# Shaping a nanobody against a Bifidobacterium bacteriocin

A phenylalanine on a strand is the landmark of this site on a lactococcin 972 family bacteriocin from Bifidobacterium callitrichos. The binder is a nanobody, numbered sequentially along its chain. All structures and outcomes here are computed: a model's assessment of the predicted interface decides each result, and nothing is measured experimentally.

Target sequence: MKHNLRKTICGAFLAVGVTVGGAMLPSAAMAVATVYDPYGRGEYTLEYAKANPGFKAQHQRKGYDDLGFGVWRYGRWEANGVRSWADVTGLHSANTFTAAFGRVS

Starting nanobody: QVQLVESGGGLVQAGGSLRLSCAASGFILYDGSIAWYRQAPGKEREWVAAIAILSDETKYADSVKGRFTISRDNAKNTVYLQMNSLKPEDTAVYYCYVKTYDTYWGQGTQVTVSA

This is the structural model for those sequences.
Amino acid sequence: MKHNLRKTICGAFLAVGVTVGGAMLPSAAMAVATVYDPYGRGEYTLEYAKANPGFKAQHQRKGYDDLGFGVWRYGRWEANGVRSWADVTGLHSANTFTAAFGRVS
Amino acid sequence: QVQLVESGGGLVQAGGSLRLSCAASGFILYDGSIAWYRQAPGKEREWVAAIAILSDETKYADSVKGRFTISRDNAKNTVYLQMNSLKPEDTAVYYCYVKTYDTYWGQGTQVTVSA
């Protein structure tokens, strides 16, 4: 991360709402949060997941397709030093996100 | 490589039934949707029915609700369209559609409903 930036982030306002860990946050004025894994394995935001040393992470993000179905996208599993990101191209209202974490063997 | 193969089309009298199948192969199934579209001569392709890959939630066009049923057999990687109470206006080429990261279409199967 760069100096000084980041207070949370992301576009200061997302369209309707942001959902964290499968739960939806109130829509208005919510900034995209950084969620820290309570077991210390890493962190994730709307845009990516990042593992701490010794772990790997997979970003997971849900949007809606043109038929109105909820669709989950999954990033690659990435070890410490590389961000995992789910490609939500072609989805609408992709404001729900979470991550999975594992140990690097 | 991904392949979608439709079958089950044919000629049927009004009031009859057909079951279309769409067998998928060469897929790693990511989340997305599977659908049937149809196109009658001189008309635009239109959506008919759809099912979500992970949730199995279904949706239908108003023109087919109560007459058509979409379903899946996950063990065979096959999606079905049961078409009952068929009408001449259901006459069309029916296309299987899968959307995940990419969009895939089948080659189509002809359904003809005679009066």
């Amino acid at each position: 991360m760069k100096h000084n930036l980041r207070k949370t982030i992301c576009g200061a306002f997302l369209a309707v709402g942001v959902t964290v860990g499968g739960a939806m946050l109130p829509s208005a004025a919510m900034a995209v949060a950084t969620v820290y894994d309570p077991y210390g394995r890493g962190e994730y935001t709307l845009e990516y997941a990042k593992a701490n040393p010794g772990f790997k992470a997979q970003h997971q993000r849900k949007g809606y397709d043109d038929l109105g179905f909820g669709v989950w996208r999954y990033g690659r599993w990435e070890a410490n030093g590389v961000r995992s990101w789910a490609d939500v191209t072609g989805l609408h209202s992709a404001n729900t996100f979470t991550a999975a974490f594992g140990r690097v063997s | 490589q991904v392949q979608l193969v439709e079958s089950g089309g044919g000629l049927v009298q009004a009031g009859g039934s057909l079951r279309l199948s769409c067998a998928a192969s060469g897929f790693i199934l990511y989340d997305g949707s599977i659908a049937w579209y149809r196109q009658a001569p001189g008309k635009e392709r239109e959506w008919v029915a759809a099912i979500a890959i992970l949730s199995d939630e279904t949706k239908y066009a108003d023109s087919v609700k109560g007459r058509f049923t979409i379903s899946r057999d996950n063990a065979k990687n096959t999606v079905y369209l049961q078409m009952n109470s068929l009408k001449p206006e259901d006459t069309a080429v029916y296309y299987c559609y899968v959307k995940t990261y990419d969009t895939y279409w089948g080659q189509g199967t002809q359904v003809t409903v005679s009066a």

At the start, binder Ser33, Ala50, Ala52, Glu57 and Lys59 surround that landmark, target Phe69, while CDR3 reaches target Arg73 and Asp87. Every replacement is in the binder, and each mutant is compared with the baseline, the best design so far.

## 1. Lys99Thr + Asp102Arg

Neither Lys99 nor Asp102 in CDR3 holds a steady contact with the target. What happens when they become threonine and arginine?

Result: The mutant is predicted to bind better and becomes the baseline. Thr99 rests against target Asp65 and Leu67, while Arg102 makes no lasting contact. Binder Ala35 and Tyr37 now meet target Leu67, and binder Tyr97 hydrogen-bonds to target Asp66, although binder Asp31 and Trp47 lose their contacts. The shorter threonine may let this target loop settle closer, but the replacements are not tested separately.

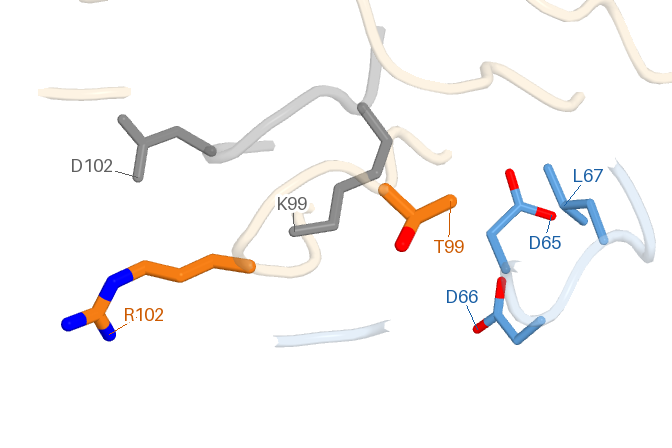
Lys99Thr + Asp102Arg with target Asp65, Asp66 and Leu67, showing old side chains in gray, new ones in orange and target residues in blue. Only one of the repeated predictions is pictured each time, with dashes for its possible hydrogen bonds; a bond that most other predictions lack is treated as absent in the text.

## 2. Leu54Arg + Thr99Leu

Leu54 in CDR2 has no steady partner, whereas Thr99 touches target Asp65 and Leu67. How do arginine and leucine fare in their places?

Result: Predicted binding is far weaker, and the baseline stays. The model cannot place the mutant reliably. Leucine may be too large for position 99, though Arg54 could also contribute.

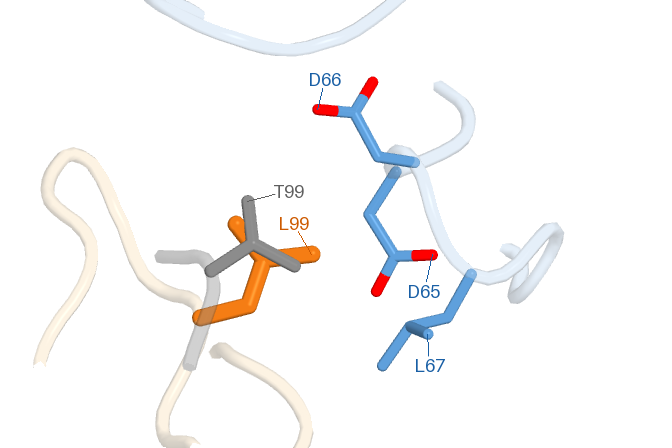
Thr99Leu beside target Asp65, Asp66 and Leu67.

## 3. Ile53Ala + Thr100Asn

Ile53 in CDR2 lacks a stable contact, and Thr100 in CDR3 hydrogen-bonds through its backbone to target Arg73. What do alanine and asparagine change?

Result: The pair is predicted to strengthen binding and is carried forward. Asn100 keeps the backbone bond, and Ala53 finds no partner. Binder Lys59 loses its bond to target Gly68, and binder Tyr97 its packing against target Asp66. The contacts do not explain the gain.

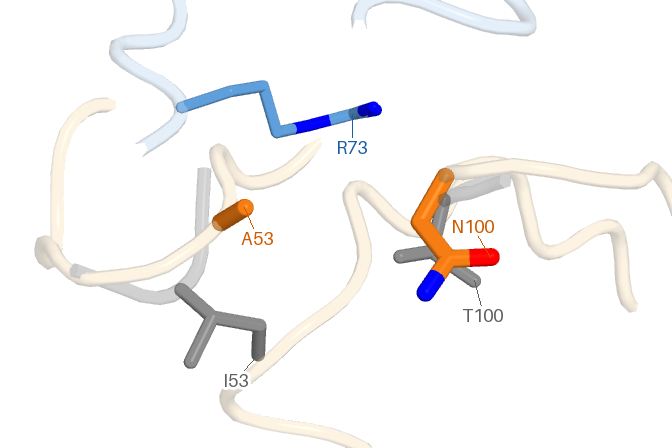
Ile53Ala + Thr100Asn with target Arg73.

## 4. Ala52Leu + Tyr101Leu

Ala52 in CDR2 lies against target Phe69, and Tyr101 in CDR3 against target Arg73 and Asp87. What if both become leucine?

Result: This mutant is predicted to bind far worse and is dropped. Leu52 still meets Phe69, but Leu101 only grazes target Arg73, Asp87 and Thr89. Losing the broad aromatic ring probably costs packing, and bulk at position 52 may add to the penalty.

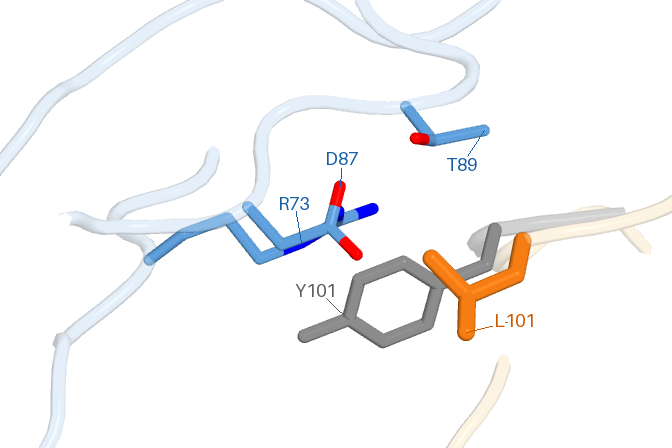
Tyr101Leu with target Arg73, Asp87 and Thr89.

## 5. Ala52Met + Tyr101Phe

Again Ala52 touches target Phe69, and Tyr101 target Arg73 and Asp87. How do a flexible methionine and a ring without a hydroxyl compare?

Result: They are predicted to weaken binding, so neither is kept. Met52 contacts Phe69, and Phe101 covers target Arg73, Asp87 and Thr89. Since packing survives, the cause is unclear, with the missing hydroxyl and the larger residue at 52 both candidates.

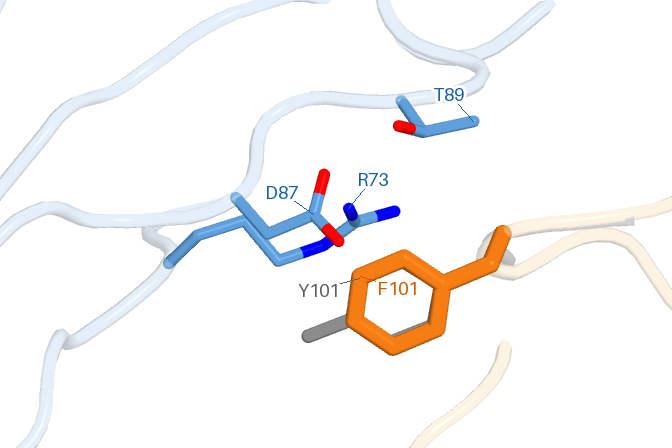
Tyr101Phe with target Arg73, Asp87 and Thr89.

## 6. Ile34Ser + Leu54Tyr

Ile34 in CDR1 only brushes target Leu67, and Leu54 has no steady contact. What follows from serine and tyrosine here?

Result: Predicted binding improves, making this the new baseline. Ser34 remains marginal and Tyr54 gains no partner, but binder Ala50 now reaches target Leu67. A small adjustment of the binding face, caused by either replacement, could be responsible.

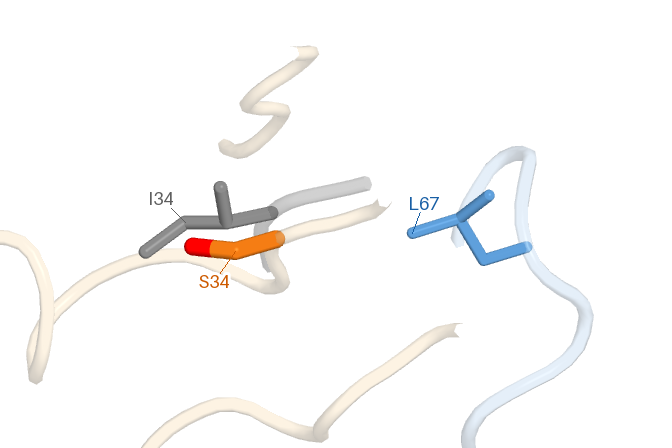
Ile34Ser near target Leu67.

## 7. Ser33Val + Ser34Thr

In CDR1, Ser33 hydrogen-bonds to target Asp65 and touches target Phe69, while Ser34 skims target Leu67. What is the effect of branching both side chains?

Result: Binding is predicted to weaken sharply, and the baseline stands. No dependable complex emerges. Valine has no hydroxyl to offer Asp65, a plausible cause, although Thr34 may share the blame.

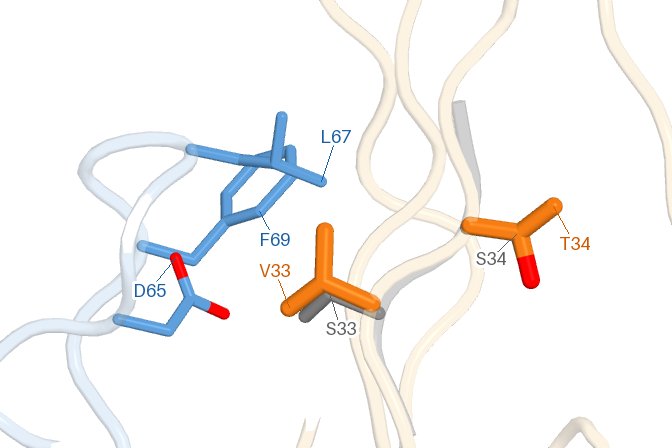
Ser33Val + Ser34Thr laid onto the earlier design's pose, with target Asp65, Leu67 and Phe69.

## 8. Ala50Gln + Thr99Tyr

Ala50 in CDR2 contacts target Leu67 and Phe69, and Thr99 contacts target Asp65 and Leu67. What happens when both grow?

Result: The mutant is predicted to bind far worse and is set aside. Its position on the target is uncertain. Both side chains may crowd Leu67 where compact ones leave it room.

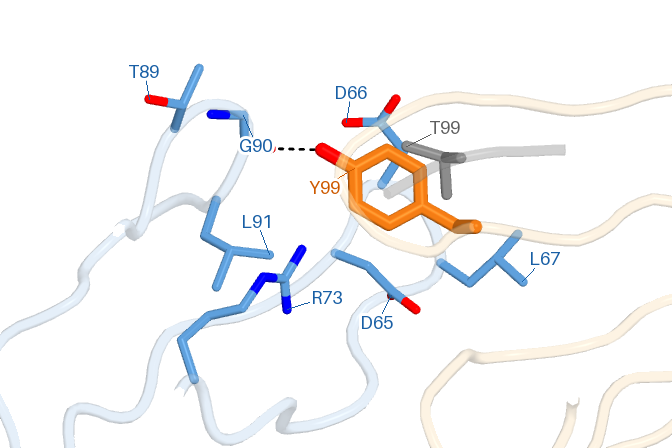
Thr99Tyr with target residues including Asp65, Asp66, Leu67 and Arg73.

## 9. Lys59Tyr + Tyr101Phe

Lys59 in CDR2 hydrogen-bonds to the backbone of target Leu67 and lies along target Phe69. Tyr101 now touches target Thr89 as well as Arg73 and Asp87. How do tyrosine and phenylalanine serve instead?

Result: A large loss of binding is predicted, leaving the baseline unchanged. Tyr59 touches Phe69 without the backbone bond, Phe101 misses Thr89, and binder Ala50 loses Leu67. Lysine probably suits its place by combining a flexible hydrocarbon stem with a hydrogen-bonding tip, though its effect is not isolated.

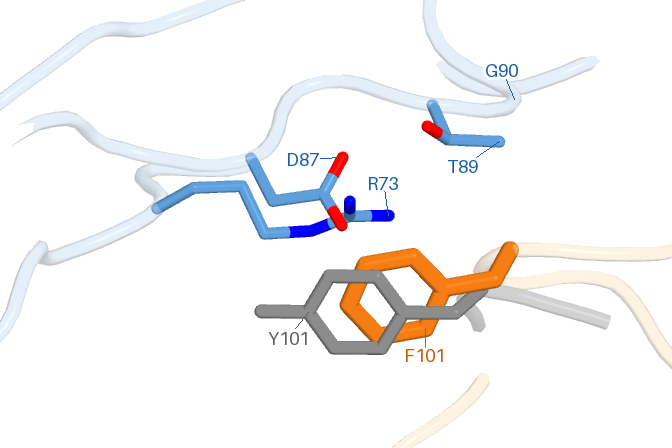
Tyr101Phe with target Arg73, Asp87, Thr89 and Gly90.

## 10. Ala52Leu + Asn100Asp

Ala52 sits against target Phe69, and the backbone of Asn100 bonds to target Arg73. What comes of added bulk at one and negative charge at the other?

Result: Together they are predicted to weaken binding greatly and are discarded. The model finds no convincing arrangement. Aspartate might seem a natural partner for arginine, but the existing bond needs no side-chain charge. Leu52, also present in mutant 4, may fit poorly.

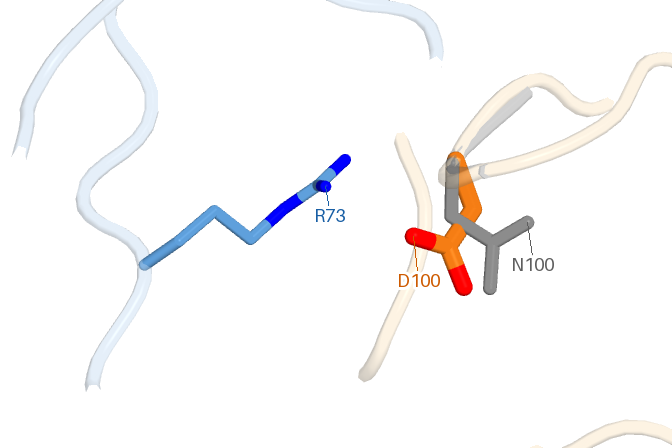
Asn100Asp laid onto the earlier design's pose, with target Arg73.

## 11. Ile51Thr + Tyr97His

Ile51 in CDR2 hardly reaches target Phe69, while Tyr97 in CDR3 hydrogen-bonds to target Asp66 and leans on target Leu67. How do threonine and histidine do?

Result: The mutant is predicted to bind worse and is not retained. Thr51 stays peripheral, and His97 keeps the Leu67 contact but loses the bond. Histidine is probably too short to stand in for the tyrosine hydroxyl, although Thr51 may also matter.

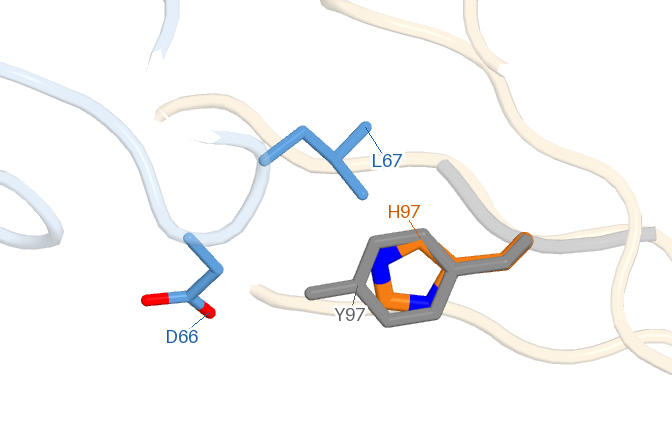
Tyr97His beside target Asp66 and Leu67.

## 12. Ser33Asn + Lys59Arg

Ser33 bonds to target Asp65, Lys59 bonds to the backbone of target Leu67, and both touch target Phe69. What if each becomes a larger hydrogen-bond donor?

Result: Predicted binding falls steeply, and the baseline remains. The modelled complex is too uncertain to yield contacts. Size and geometry may matter here as much as the ability to donate a bond.

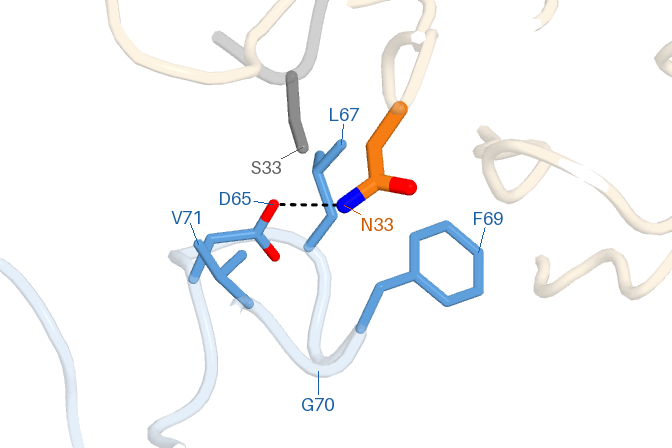
Ser33Asn with target residues including Asp65, Leu67 and Phe69.

## 13. Ser34Gly + Ala50Ile

Ser34 lightly touches target Leu67, and Ala50 meets both target Leu67 and Phe69. What does shrinking one and enlarging the other do?

Result: The combination is predicted to bind much worse and is dropped. Gly34 and Ile50 keep the same neighbours, and binder Thr103 gains a hydrogen bond to target Asp66. However, binder Lys59 loses its bond to Leu67, and binder Tyr101 loses target Thr89. Isoleucine may nudge the target aside, or glycine may loosen the binder's backbone.

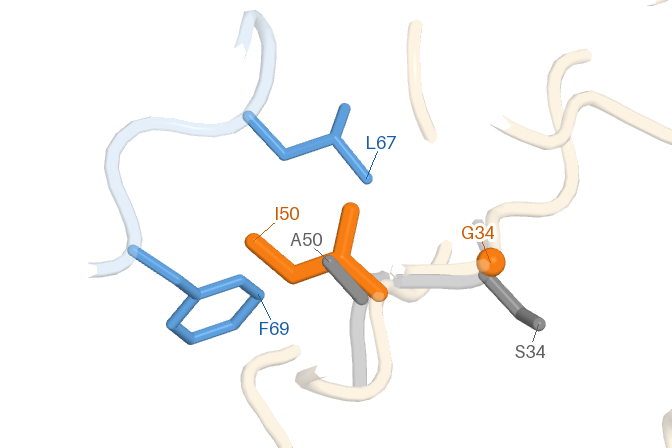
Ser34Gly + Ala50Ile with target Leu67 and Phe69.

## 14. Ser33Gly + Tyr101Trp

Ser33 engages target Asp65 and Phe69, while Tyr101 covers target Arg73, Asp87 and Thr89. How does the interface respond to glycine and tryptophan?

Result: Far weaker binding is predicted, so the baseline holds. No reliable docking is found. Glycine removes the hydroxyl that bonds to Asp65, which could be enough, so the effect of tryptophan itself stays unknown.

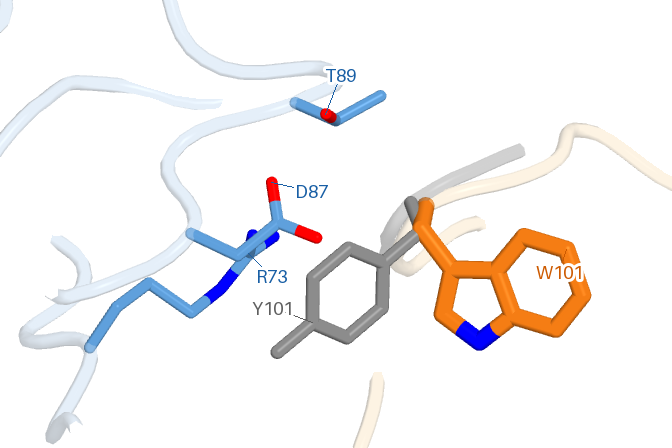
Tyr101Trp laid onto the earlier design's pose, with target Arg73, Asp87 and Thr89.

## 15. Ala35Val + Asn100Glu

Ala35 in CDR1 touches target Leu67, and Asn100 makes its backbone bond to target Arg73. What do valine and glutamate bring?

Result: They are predicted to weaken binding severely and are left behind. The mutant has no well-defined placement. Valine may crowd Leu67, or an acid at 100 may be unfavorable, which would also fit mutant 10.

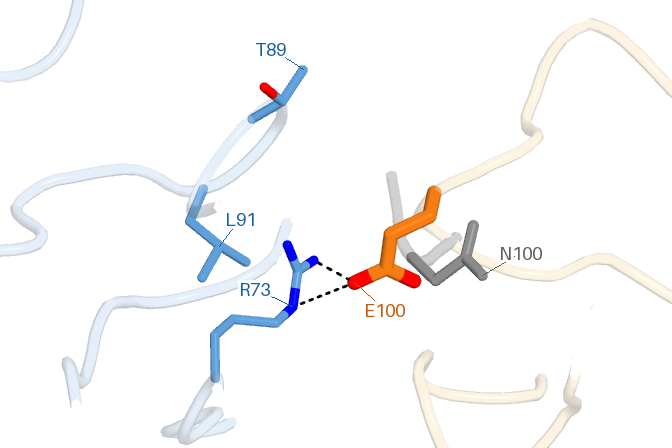
Asn100Glu with target Arg73, Thr89 and Leu91.

## 16. Ser33Thr + Thr103Ser

Ser33 bonds to target Asp65 and touches target Phe69, while Thr103 in CDR3 just grazes target Asp66. What if serine and threonine trade places?

Result: Predicted binding is essentially unchanged, and the baseline is kept. Thr33 preserves the serine's contacts and adds target Leu67, while Ser103 stays marginal. Binder Trp47 regains Leu67, but binder Tyr37 and Thr99 lose their packing. Threonine resembles valine in shape, so comparison with mutant 7 suggests that the hydroxyl matters.

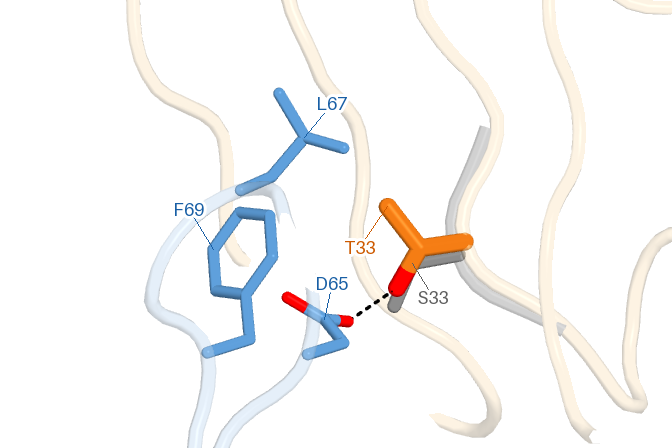
Ser33Thr with target Asp65, Leu67 and Phe69.

## 17. Ala35Met + Lys59Leu

Ala35 rests on target Leu67, and Lys59 bonds to that residue's backbone while touching target Phe69. How does a more hydrophobic pair perform?

Result: This mutant is predicted to bind far worse and goes no further. The model cannot settle on a bound arrangement. Leucine cannot make lysine's hydrogen bond, and methionine may overfill the space beside Leu67. Either could explain the loss.

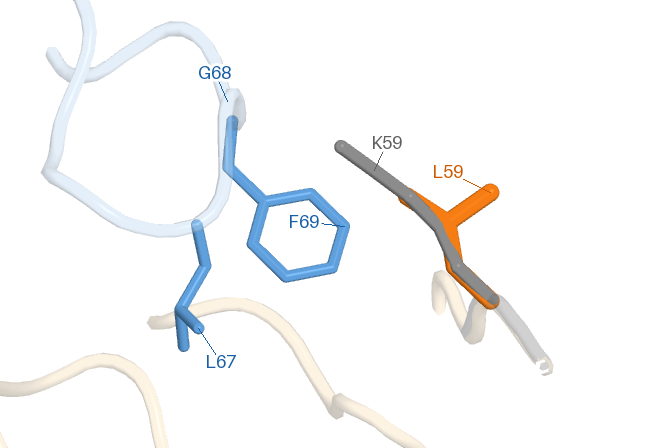
Lys59Leu laid onto the earlier design's pose, with target Leu67, Gly68 and Phe69.

## 18. Ser33Phe + Tyr101Asn

Ser33 contacts target Asp65 and Phe69, and Tyr101 spans target Arg73, Asp87 and Thr89. What happens when the first position gains a ring and the second loses one?

Result: The replacements are predicted to weaken binding greatly and are not adopted. No trustworthy complex is obtained. Phenylalanine likely puts bulk where a small hydroxyl fits, while asparagine offers much less packing surface than tyrosine.

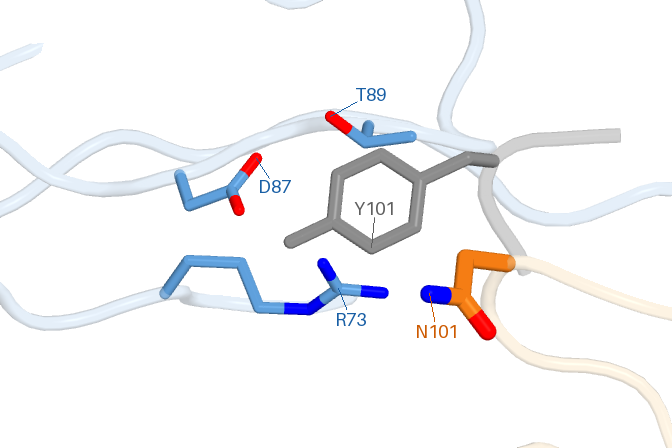
Tyr101Asn with target Arg73, Asp87 and Thr89.

## 19. Glu57Phe + Tyr101Lys

Glu57 in CDR2 lies against target Phe69, and Tyr101 against target Arg73, Asp87 and Thr89. How do an aromatic ring at 57 and a positive charge at 101 compare?

Result: The mutant is predicted to bind worse, and the baseline stays. Phe57 touches Phe69. Lys101 keeps Thr89 and forms a salt bridge with Asp87, but gives up Arg73. The salt bridge may not repay the lost ring packing, though Phe57 could also carry a cost.

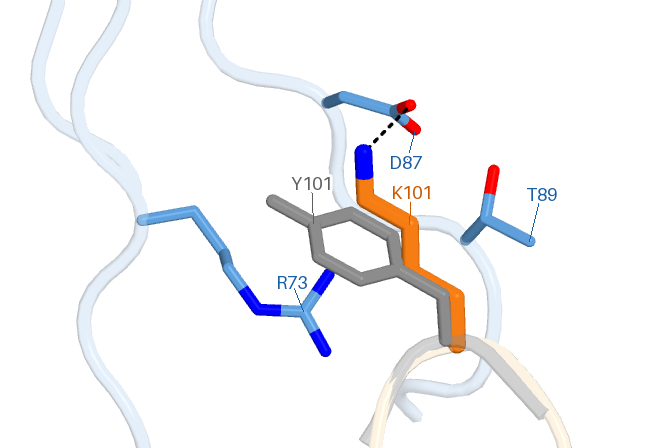
Tyr101Lys with target Arg73, Asp87 and Thr89.

## What this target wants

The best design is mutant 6, which carries Ile34Ser + Ile53Ala + Leu54Tyr + Lys99Thr + Thr100Asn + Asp102Arg. It is predicted to bind far better than the start, with moderate confidence in the modelled interface.

Final nanobody: QVQLVESGGGLVQAGGSLRLSCAASGFILYDGSSAWYRQAPGKEREWVAAIAAYSDETKYADSVKGRFTISRDNAKNTVYLQMNSLKPEDTAVYYCYVTNYRTYWGQGTQVTVSA

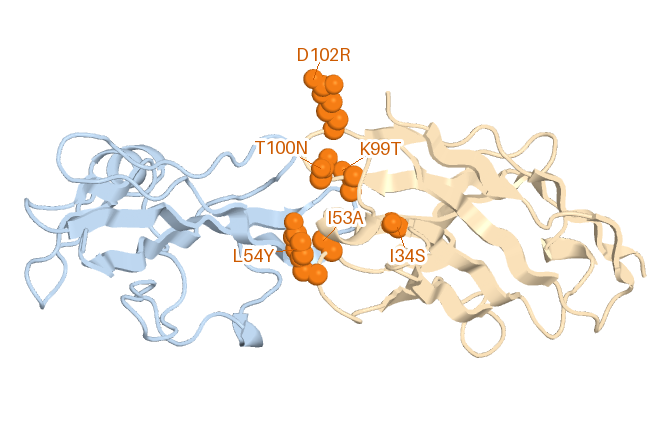
The final complex, with the target in pale blue, the binder in pale orange and side chains that differ from the start as orange spheres.

The predictions favor a close fit around target Leu67 and Phe69, with alanines at binder positions 35, 50 and 52 and a compact threonine at 99, flanked by binder Tyr37 and Glu57. They also favor well-placed hydrogen-bond donors: serine or threonine at 33 for target Asp65, tyrosine at 97 for target Asp66, and lysine at 59 for the backbone of target Leu67. In CDR3, the backbone at 100 bonds to target Arg73, and tyrosine is preferred at 101 to cover target Arg73, Asp87 and Thr89.

Because the replacements come in pairs, these individual preferences remain inferences. Taken together, the predictions argue against added bulk at 35, 50, 52 or 99, acids at 100, loss of the small hydroxyl-bearing side chain at 33, and trading away binder Lys59, Tyr97 or Tyr101.